# A nanobody on the Rossmann domain of a bacterial KARI protein

The surface covered here is mostly greasy, with a few polar handholds. One face of a target helix offers a tryptophan, a leucine and a valine, and a glutamate sits beside them. Nearby strands add more aliphatic side chains, and a loop contributes an arginine. A binder must fill the greasy ground and also satisfy the charges and exposed backbone around it.

The target is the KARI N-terminal Rossmann domain-containing protein from Bacteria. Every structure and every outcome below is a computer prediction, not a laboratory measurement.

Target sequence: MESSSSSLQVPEYLLGKRVAILGYSRAGQEYAKLLREKEISVVIGLRPVDDSWAKAEDDGFTVKTLWEAVESASIIQVW

Starting nanobody sequence: QVQLVESGGGLVQAGGSLRLSCAASGISLDNSATAWYRQDPGKQRALVARIMPDGRATYDDSVKGRFTISRDNAKNTVHLQMNSLKPEDTAVYYCNAFYEEIFALYWGQGTQVTVSS

Computed backbone of the complex, before any changes:
Amino acid sequence: MESSSSSLQVPEYLLGKRVAILGYSRAGQEYAKLLREKEISVVIGLRPVDDSWAKAEDDGFTVKTLWEAVESASIIQVW
Amino acid sequence: QVQLVESGGGLVQAGGSLRLSCAASGISLDNSATAWYRQDPGKQRALVARIMPDGRATYDDSVKGRFTISRDNAKNTVHLQMNSLKPEDTAVYYCNAFYEEIFALYWGQGTQVTVSS
């Protein structure tokens, strides 16, 4: 729990932003789903060899390589 | 151990220029995505510019044509050249880097830019 250790709520400054979640850890999965629930644009950034690529796609997220995700987002986060 | 240190902020009159620097130690910026964010009083941080490891840069629409982000690999430093400054550019500017090798984000301490009319 790195960037939001004191709260699980979606900060207001993320509203209307494009957010890249780098990695698809358990904490990252929960946060990405929370952002989607709040209708915030989310992309998952992974390395092509990451086992979780298929899981993220099955969960309904757009998945890109790390650098594609970073380039496309105004805010990046690592969970 | 890892540090990002911003410098180059200050007070400047509208129409003037400033050059911000973000010097990194403990990580290599040529293997990082490095960005400048701004924070206005009472508001949240917003992306201003980002430079990718391969050197490609992206900019917020409000600064295109006025600001240039660049990286000096030999000095492990990223710069933001700020030209044609406006009072609306007044903010604290933060350097941010994502370093893939250890999958980590880092922030600097911020440097104040104040543009007077």

Residues are numbered sequentially along each chain, not by an antibody scheme.

In the starting model, the binder's CDR3 supplies much of the greasy contact. Phe98 packs against target Leu22, Trp67, Ile76 and Val78, while Phe103 covers Leu22, Gly23, Leu66 and Val78. Glu100 forms a salt bridge with target Arg47. From CDR2, Met52 and Pro53 pack on Trp67, the Arg50 side chain hydrogen-bonds to the backbone of Val70 and Ala73, and Arg56 forms a salt bridge with Glu71. Framework residues Tyr37, Gln44 and Leu47 hold the edge of the site near Tyr13 and Ser74.

## T58K + L105W

The first mutant changes two binder residues. Thr58, in CDR2, only grazes target Glu71; Leu105, in CDR3, packs on Ile76. Lysine brings a positive charge near Glu71, and tryptophan brings a much larger side chain to Ile76.

The mutant is expected to be a far weaker binder, and the starting design remains the working design. The model finds no reliable placement on the target. Tryptophan's bulk may be too much beside Ile76, but the paired changes cannot be separated.

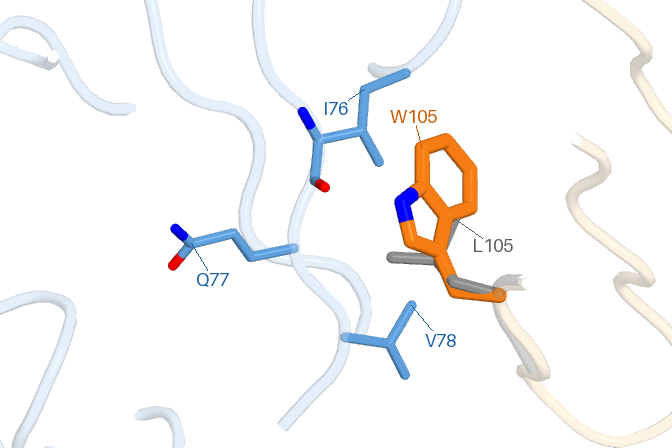
L105W beside target Ile76, Gln77 and Val78, with the old side chain gray, the new one orange and the target residues blue. Throughout, dashed lines are the polar contacts of just the one model drawn; the text counts only contacts that most of the models share.

## N96Q

Asn96 lies in CDR3, where it makes only slight contact with target Ile76. Glutamine keeps the amide group and adds one carbon of length.

Computed binding goes up, and N96Q is carried into the working design. Gln96 now packs on Ile76, probably because of its extra reach. Around it, Phe103 gains contact with Arg47 while Phe98 gives up its own contact with Ile76.

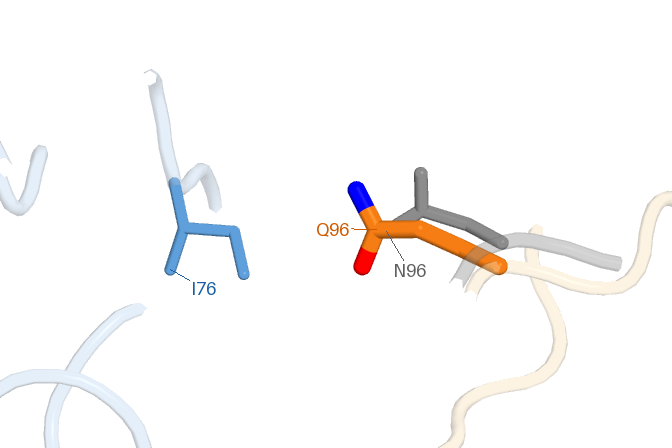
N96Q beside target Ile76.

## N31R + E101D

Asn31, in CDR1, sits at the margin of the site, lightly touching target Trp67. Glu101, in CDR3, has no steady target contact. The first change adds a positive charge; the second shortens an acidic side chain but keeps its charge.

The modelled interface is about as good as before, so the working design stays the same. Arg31 still meets Trp67 only lightly, and Asp101 touches nothing lastingly. With so little contact before or after, a small effect is unsurprising.

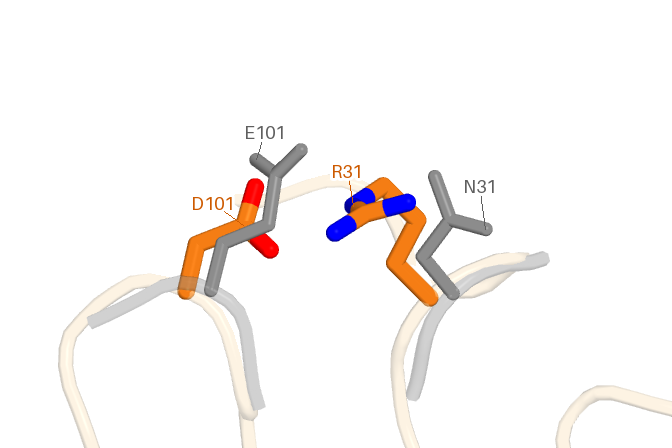
N31R and E101D, with no target residue close enough to be drawn.

## N31R

Here the arginine at position 31 is tested alone, replacing the same Asn31 with its light touch on Trp67.

Computed binding is essentially level, and the change is not carried forward. Arg31 has no firmer hold on Trp67 than asparagine had. The added charge appears to be tolerated at this margin without finding a partner on the target.

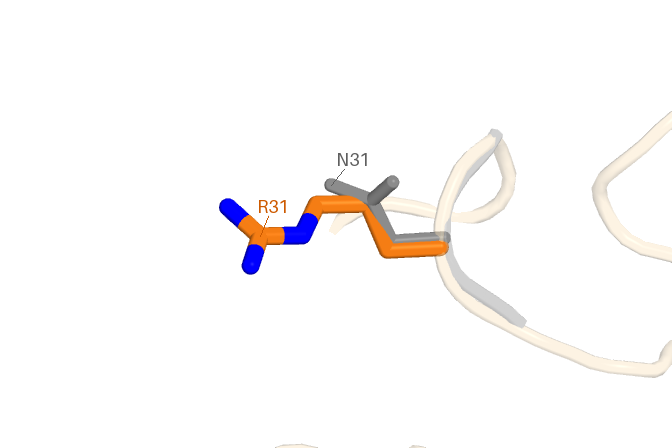
N31R, with no target residue close enough to be drawn.

## S32H

Ser32 is the next residue along CDR1, and its small side chain also sits lightly against target Trp67. Histidine puts an aromatic ring in its place.

The mutant is predicted to bind far more weakly, and the working design is kept. No dependable arrangement with the target emerges. Histidine is much larger than serine, so crowding near Trp67 is a plausible cause.

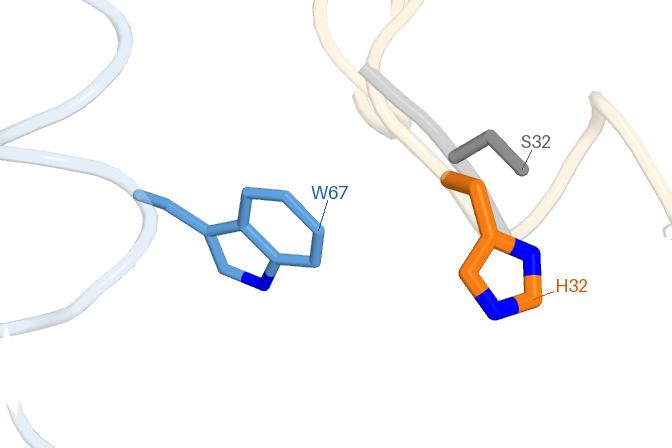
S32H beside target Trp67, with the mutant laid onto the earlier design's pose.

## R56K + F98L

Arg56, in CDR2, holds target Glu71 through a salt bridge. Phe98, in CDR3, packs on Leu22, Trp67 and Val78. Lysine preserves the positive charge, while leucine remains greasy but is smaller and has no aromatic ring.

The modelled interface deteriorates badly, and neither change is kept. Lys56 still pairs with Glu71. Leu98 touches Leu22, Trp67 and Val70 but loses Val78, and both Gln96 and Leu105 lose their packing on Ile76. Glu100 gains a hydrogen bond to Trp67. The smaller side chain at 98 may fill the greasy surface less well, though the pair leaves the blame shared.

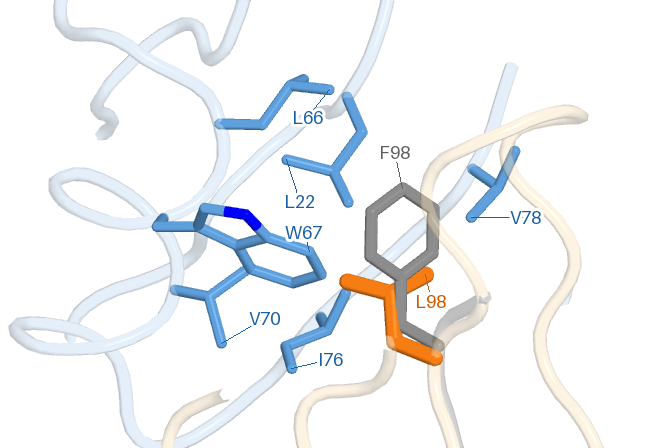
F98L among target Leu22, Leu66, Trp67, Val70, Ile76 and Val78.

## P53L

Pro53, in CDR2, packs its compact ring on target Trp67. Leucine is also greasy, but longer and more flexible.

Computed binding falls sharply, so proline stays in the working design. The model no longer gives a trustworthy pose. Since leucine is hydrophobic too, greasiness alone does not seem to be enough; proline's compact, rigid shape may matter.

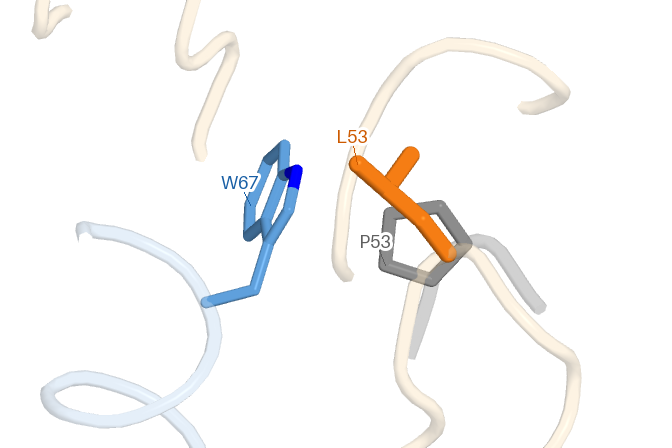
P53L beside target Trp67, with the mutant laid onto the earlier design's pose.

## N31I

This mutant returns to Asn31, the CDR1 residue that lightly touches Trp67, and replaces its polar side chain with a greasy, branched one.

It is expected to be a weaker binder, and asparagine is retained. Ile31 still only brushes Trp67, even though Phe98 gains contacts with Val70 and Ile76. A greasy side chain without firm packing probably gains little at this margin, where a polar one is accepted.

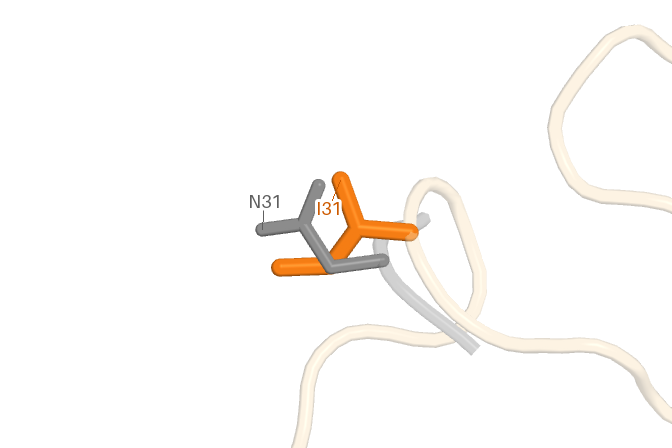
N31I, with no target residue close enough to be drawn.

## P53Y + R56Q

Two CDR2 residues change together: Pro53, which packs on Trp67, and Arg56, which forms the salt bridge with Glu71. Tyrosine is large and aromatic; glutamine is polar but uncharged.

The prediction is a much weaker binder, and the working design is unchanged. No convincing placement survives. Glutamine cannot replace the salt bridge, which may contribute, but tyrosine's part in the loss cannot be told apart.

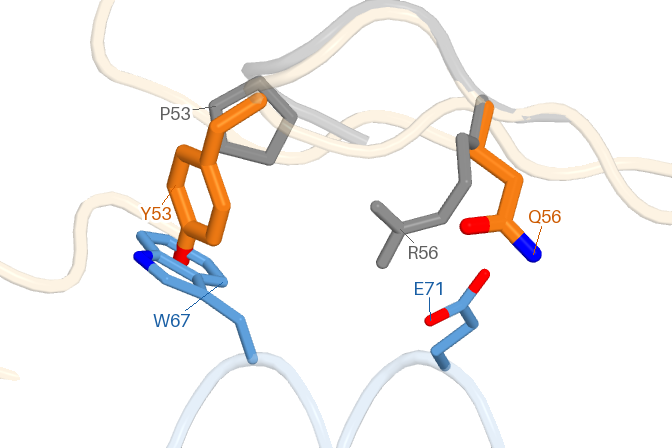
P53Y and R56Q beside target Trp67 and Glu71, with the mutant laid onto the earlier design's pose.

## R50W + R56Y

Both arginines of CDR2 become aromatic. The Arg50 side chain hydrogen-bonds to the backbone of Val70 and Ala73 and packs on Val70; Arg56 pairs with Glu71.

The modelled interface deteriorates severely, and both arginines remain. The mutant has no confidently predicted contacts. Two positive charges disappear at once, a likely handicap beside Glu71, though the result does not show which loss matters more.

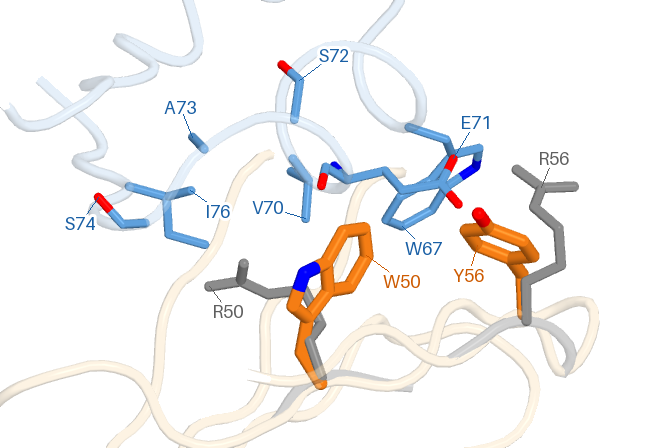
R50W and R56Y near target Trp67, Val70, Glu71, Ser72, Ala73, Ser74 and Ile76, with the mutant laid onto the earlier design's pose.

## R50Y

This time Arg50 changes alone, putting its hydrogen bonds to the backbone of Val70 and Ala73 at stake, along with its packing on Val70.

Computed binding drops by a large margin, so Arg50 stays. The mutant cannot be placed with confidence. Tyrosine is uncharged and has fewer hydrogen-bonding groups than arginine, so it may fail to replace both backbone contacts.

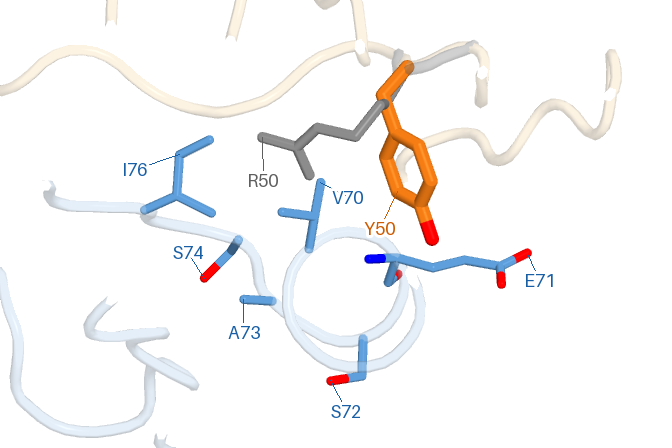
R50Y near target Val70, Glu71, Ser72, Ala73, Ser74 and Ile76, with the mutant laid onto the earlier design's pose.

## P53Q + F98R

Pro53, packed on Trp67, becomes a longer polar residue. Phe98, packed on Leu22, Trp67 and Val78, becomes a charged one.

The mutant is expected to bind far less well, and the working design stands. The interface is not reliably reproduced. Putting arginine's charge among greasy target residues is a probable cost, but P53Q may share responsibility.

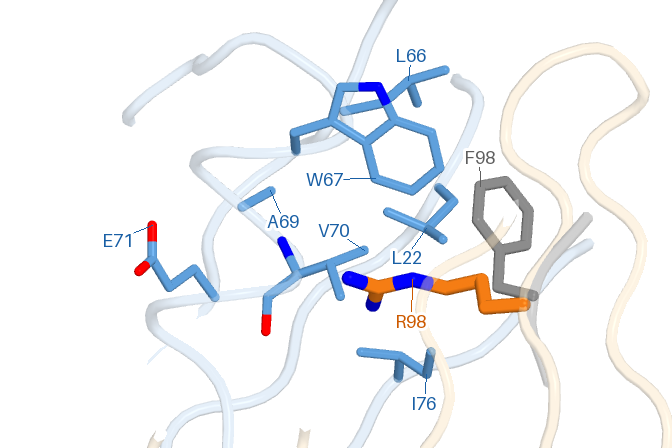
F98R among target Leu22, Leu66, Trp67, Ala69, Val70, Glu71 and Ile76, with the mutant laid onto the earlier design's pose.

## F98W

Phe98 is now changed by itself, from one aromatic side chain to a larger one. The old ring packs on Leu22, Trp67 and Val78.

A much weaker binder is predicted, and phenylalanine is kept. The model commits to no clear arrangement. Because tryptophan is both greasy and aromatic, its extra size is the likeliest difficulty.

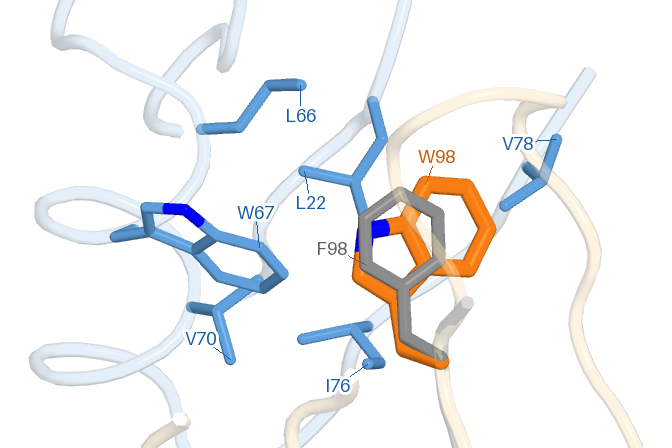
F98W among target Leu22, Leu66, Trp67, Val70, Ile76 and Val78, with the mutant laid onto the earlier design's pose.

## P53M

Pro53, still packed on Trp67, is replaced by methionine, which is greasy, long and flexible.

Computed binding goes down steeply, leaving the working design as it was. Again no firm pose can be assigned. Methionine, like leucine, lacks proline's compact ring, which may be what suits this spot.

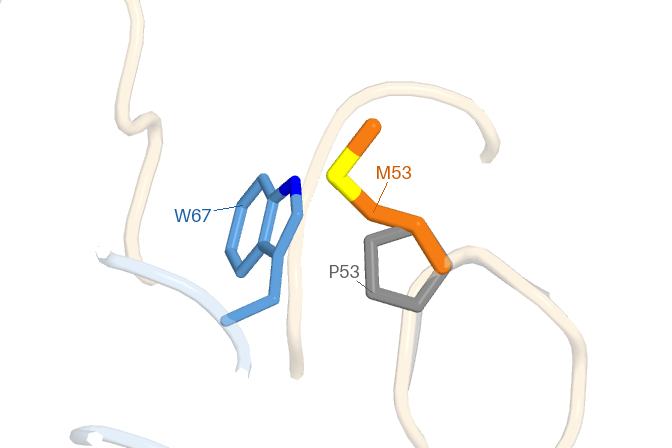
P53M beside target Trp67, with the mutant laid onto the earlier design's pose.

## M52Y

Met52, in CDR2, reaches three target residues: Trp67, Val70 and Glu71. Tyrosine exchanges its slim, flexible chain for a broad aromatic ring.

The modelled interface becomes far worse, and methionine remains. No reliable contacts are left to describe. The rigid ring may not fit where the flexible chain did.

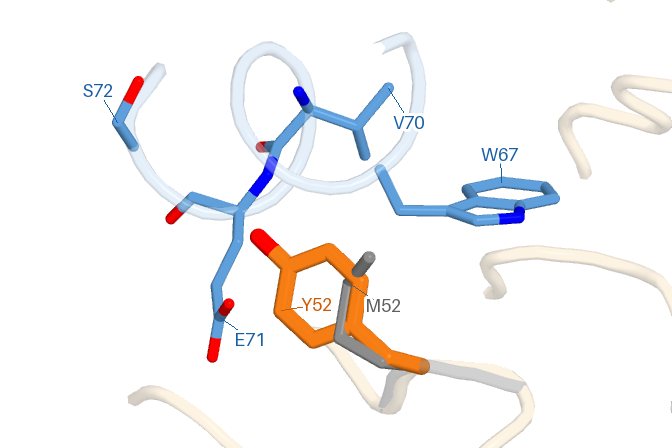
M52Y near target Trp67, Val70, Glu71 and Ser72, with the mutant laid onto the earlier design's pose.

## N31R + Y99F

Arginine again replaces Asn31, with its faint contact to Trp67, now alongside a change at Tyr99 in CDR3. Tyr99 has no steady target contact, and phenylalanine simply removes its hydroxyl group.

This mutant is predicted to be a stronger binder, and both changes enter the working design. Yet Arg31 still only skims Trp67, and Phe99 touches nothing steadily. As N31R alone made no clear difference in this same background, Y99F or the combination seems responsible; the contacts do not explain how.

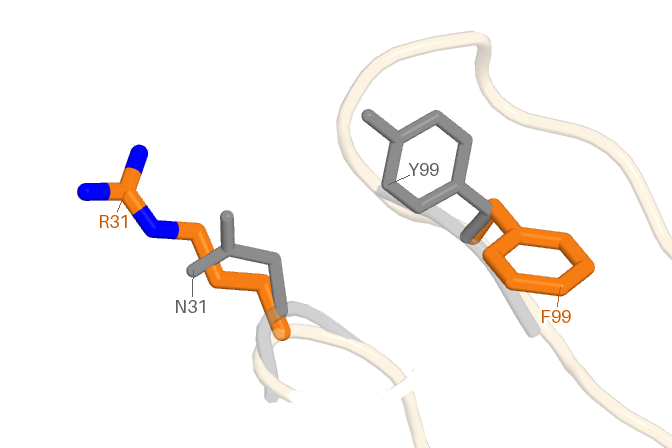
N31R and Y99F, with no target residue close enough to be drawn.

## Q96M

Gln96, brought in earlier, packs on target Ile76. Methionine has similar length but no amide group.

The mutant is expected to be a far weaker binder, so glutamine stays. The predicted pose is no longer dependable. Length alone evidently does not suffice, and the polar amide may matter, although packing on Ile76 does not show why.

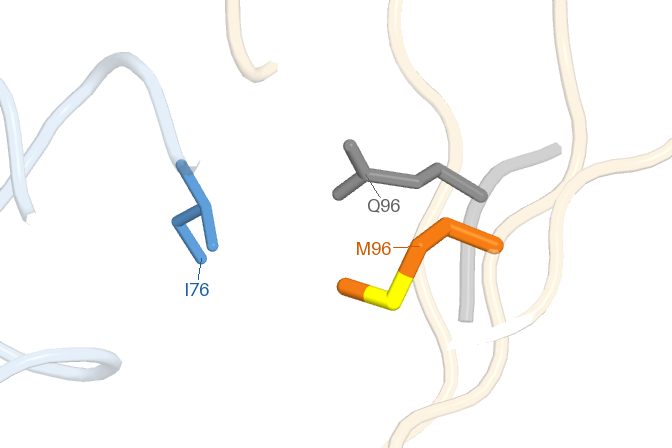
Q96M beside target Ile76.

## L29D

Leu29, in CDR1, has no steady contact with the target. Aspartate replaces its greasy side chain with a small acidic one, two positions from Arg31.

Computed binding improves, and L29D joins the working design. Asp29 itself touches no target residue, but Arg31 now packs on Trp67. Glu100 loses its salt bridge with Arg47. The new negative charge may help to steady Arg31, an indirect benefit.

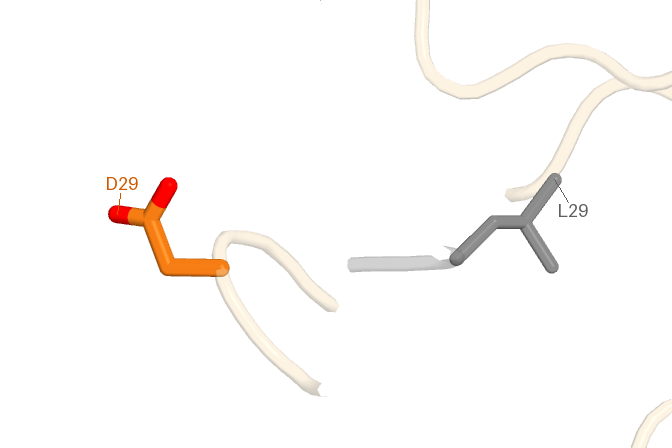
L29D, with the old binder laid onto the new pose and no target residue close enough to be drawn.

## The resulting design

The best design is the last mutant, which carries L29D, N31R, N96Q and Y99F. It is predicted to bind much more strongly than the starting nanobody, through a confidently modelled interface.

Final nanobody sequence: QVQLVESGGGLVQAGGSLRLSCAASGISDDRSATAWYRQDPGKQRALVARIMPDGRATYDDSVKGRFTISRDNAKNTVHLQMNSLKPEDTAVYYCQAFFEEIFALYWGQGTQVTVSS

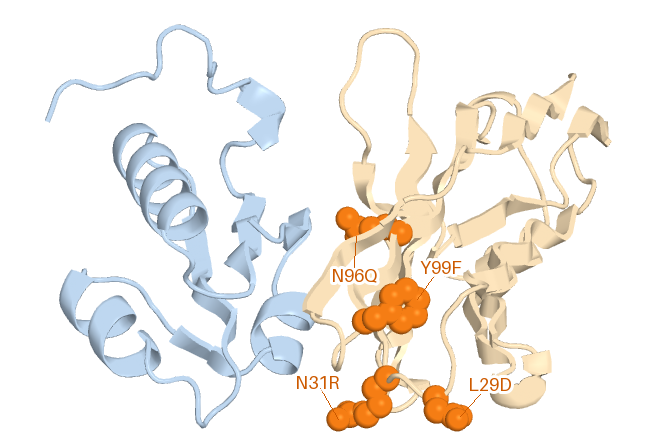
The whole complex, with the target pale blue, the binder pale orange and the side chains that differ from the start, at positions 29, 31, 96 and 99, as orange spheres.

## What this target wants from a binder

The predictions favor a greasy center built from well-fitted side chains. Phe98 meets Leu22, Trp67 and Val78, and tryptophan in its place is too costly; leucine and arginine also fared badly, though each came with another change. Phe103 covers neighboring ground and was never varied. Near Trp67, a flexible methionine at 52 and a compact proline at 53 are favored. Leucine and methionine both fail at 53, so matching greasiness is not enough.

Around that center, polar groups need partners. Arg50 should be kept for its hydrogen bonds to the backbone of Val70 and Ala73. A positive charge at 56 suits Glu71, but that position was never tested alone. At 96, glutamine is preferred to both asparagine and methionine.

The margin is more forgiving, but not indifferent. Position 31 accepts arginine and disfavors isoleucine, while histidine at 32 is best avoided. Aspartate at 29 helps without touching the target, and phenylalanine at 99 may do so too. Changes outside the direct contacts are therefore worth testing, while bulky replacements within a well-packed center call for caution.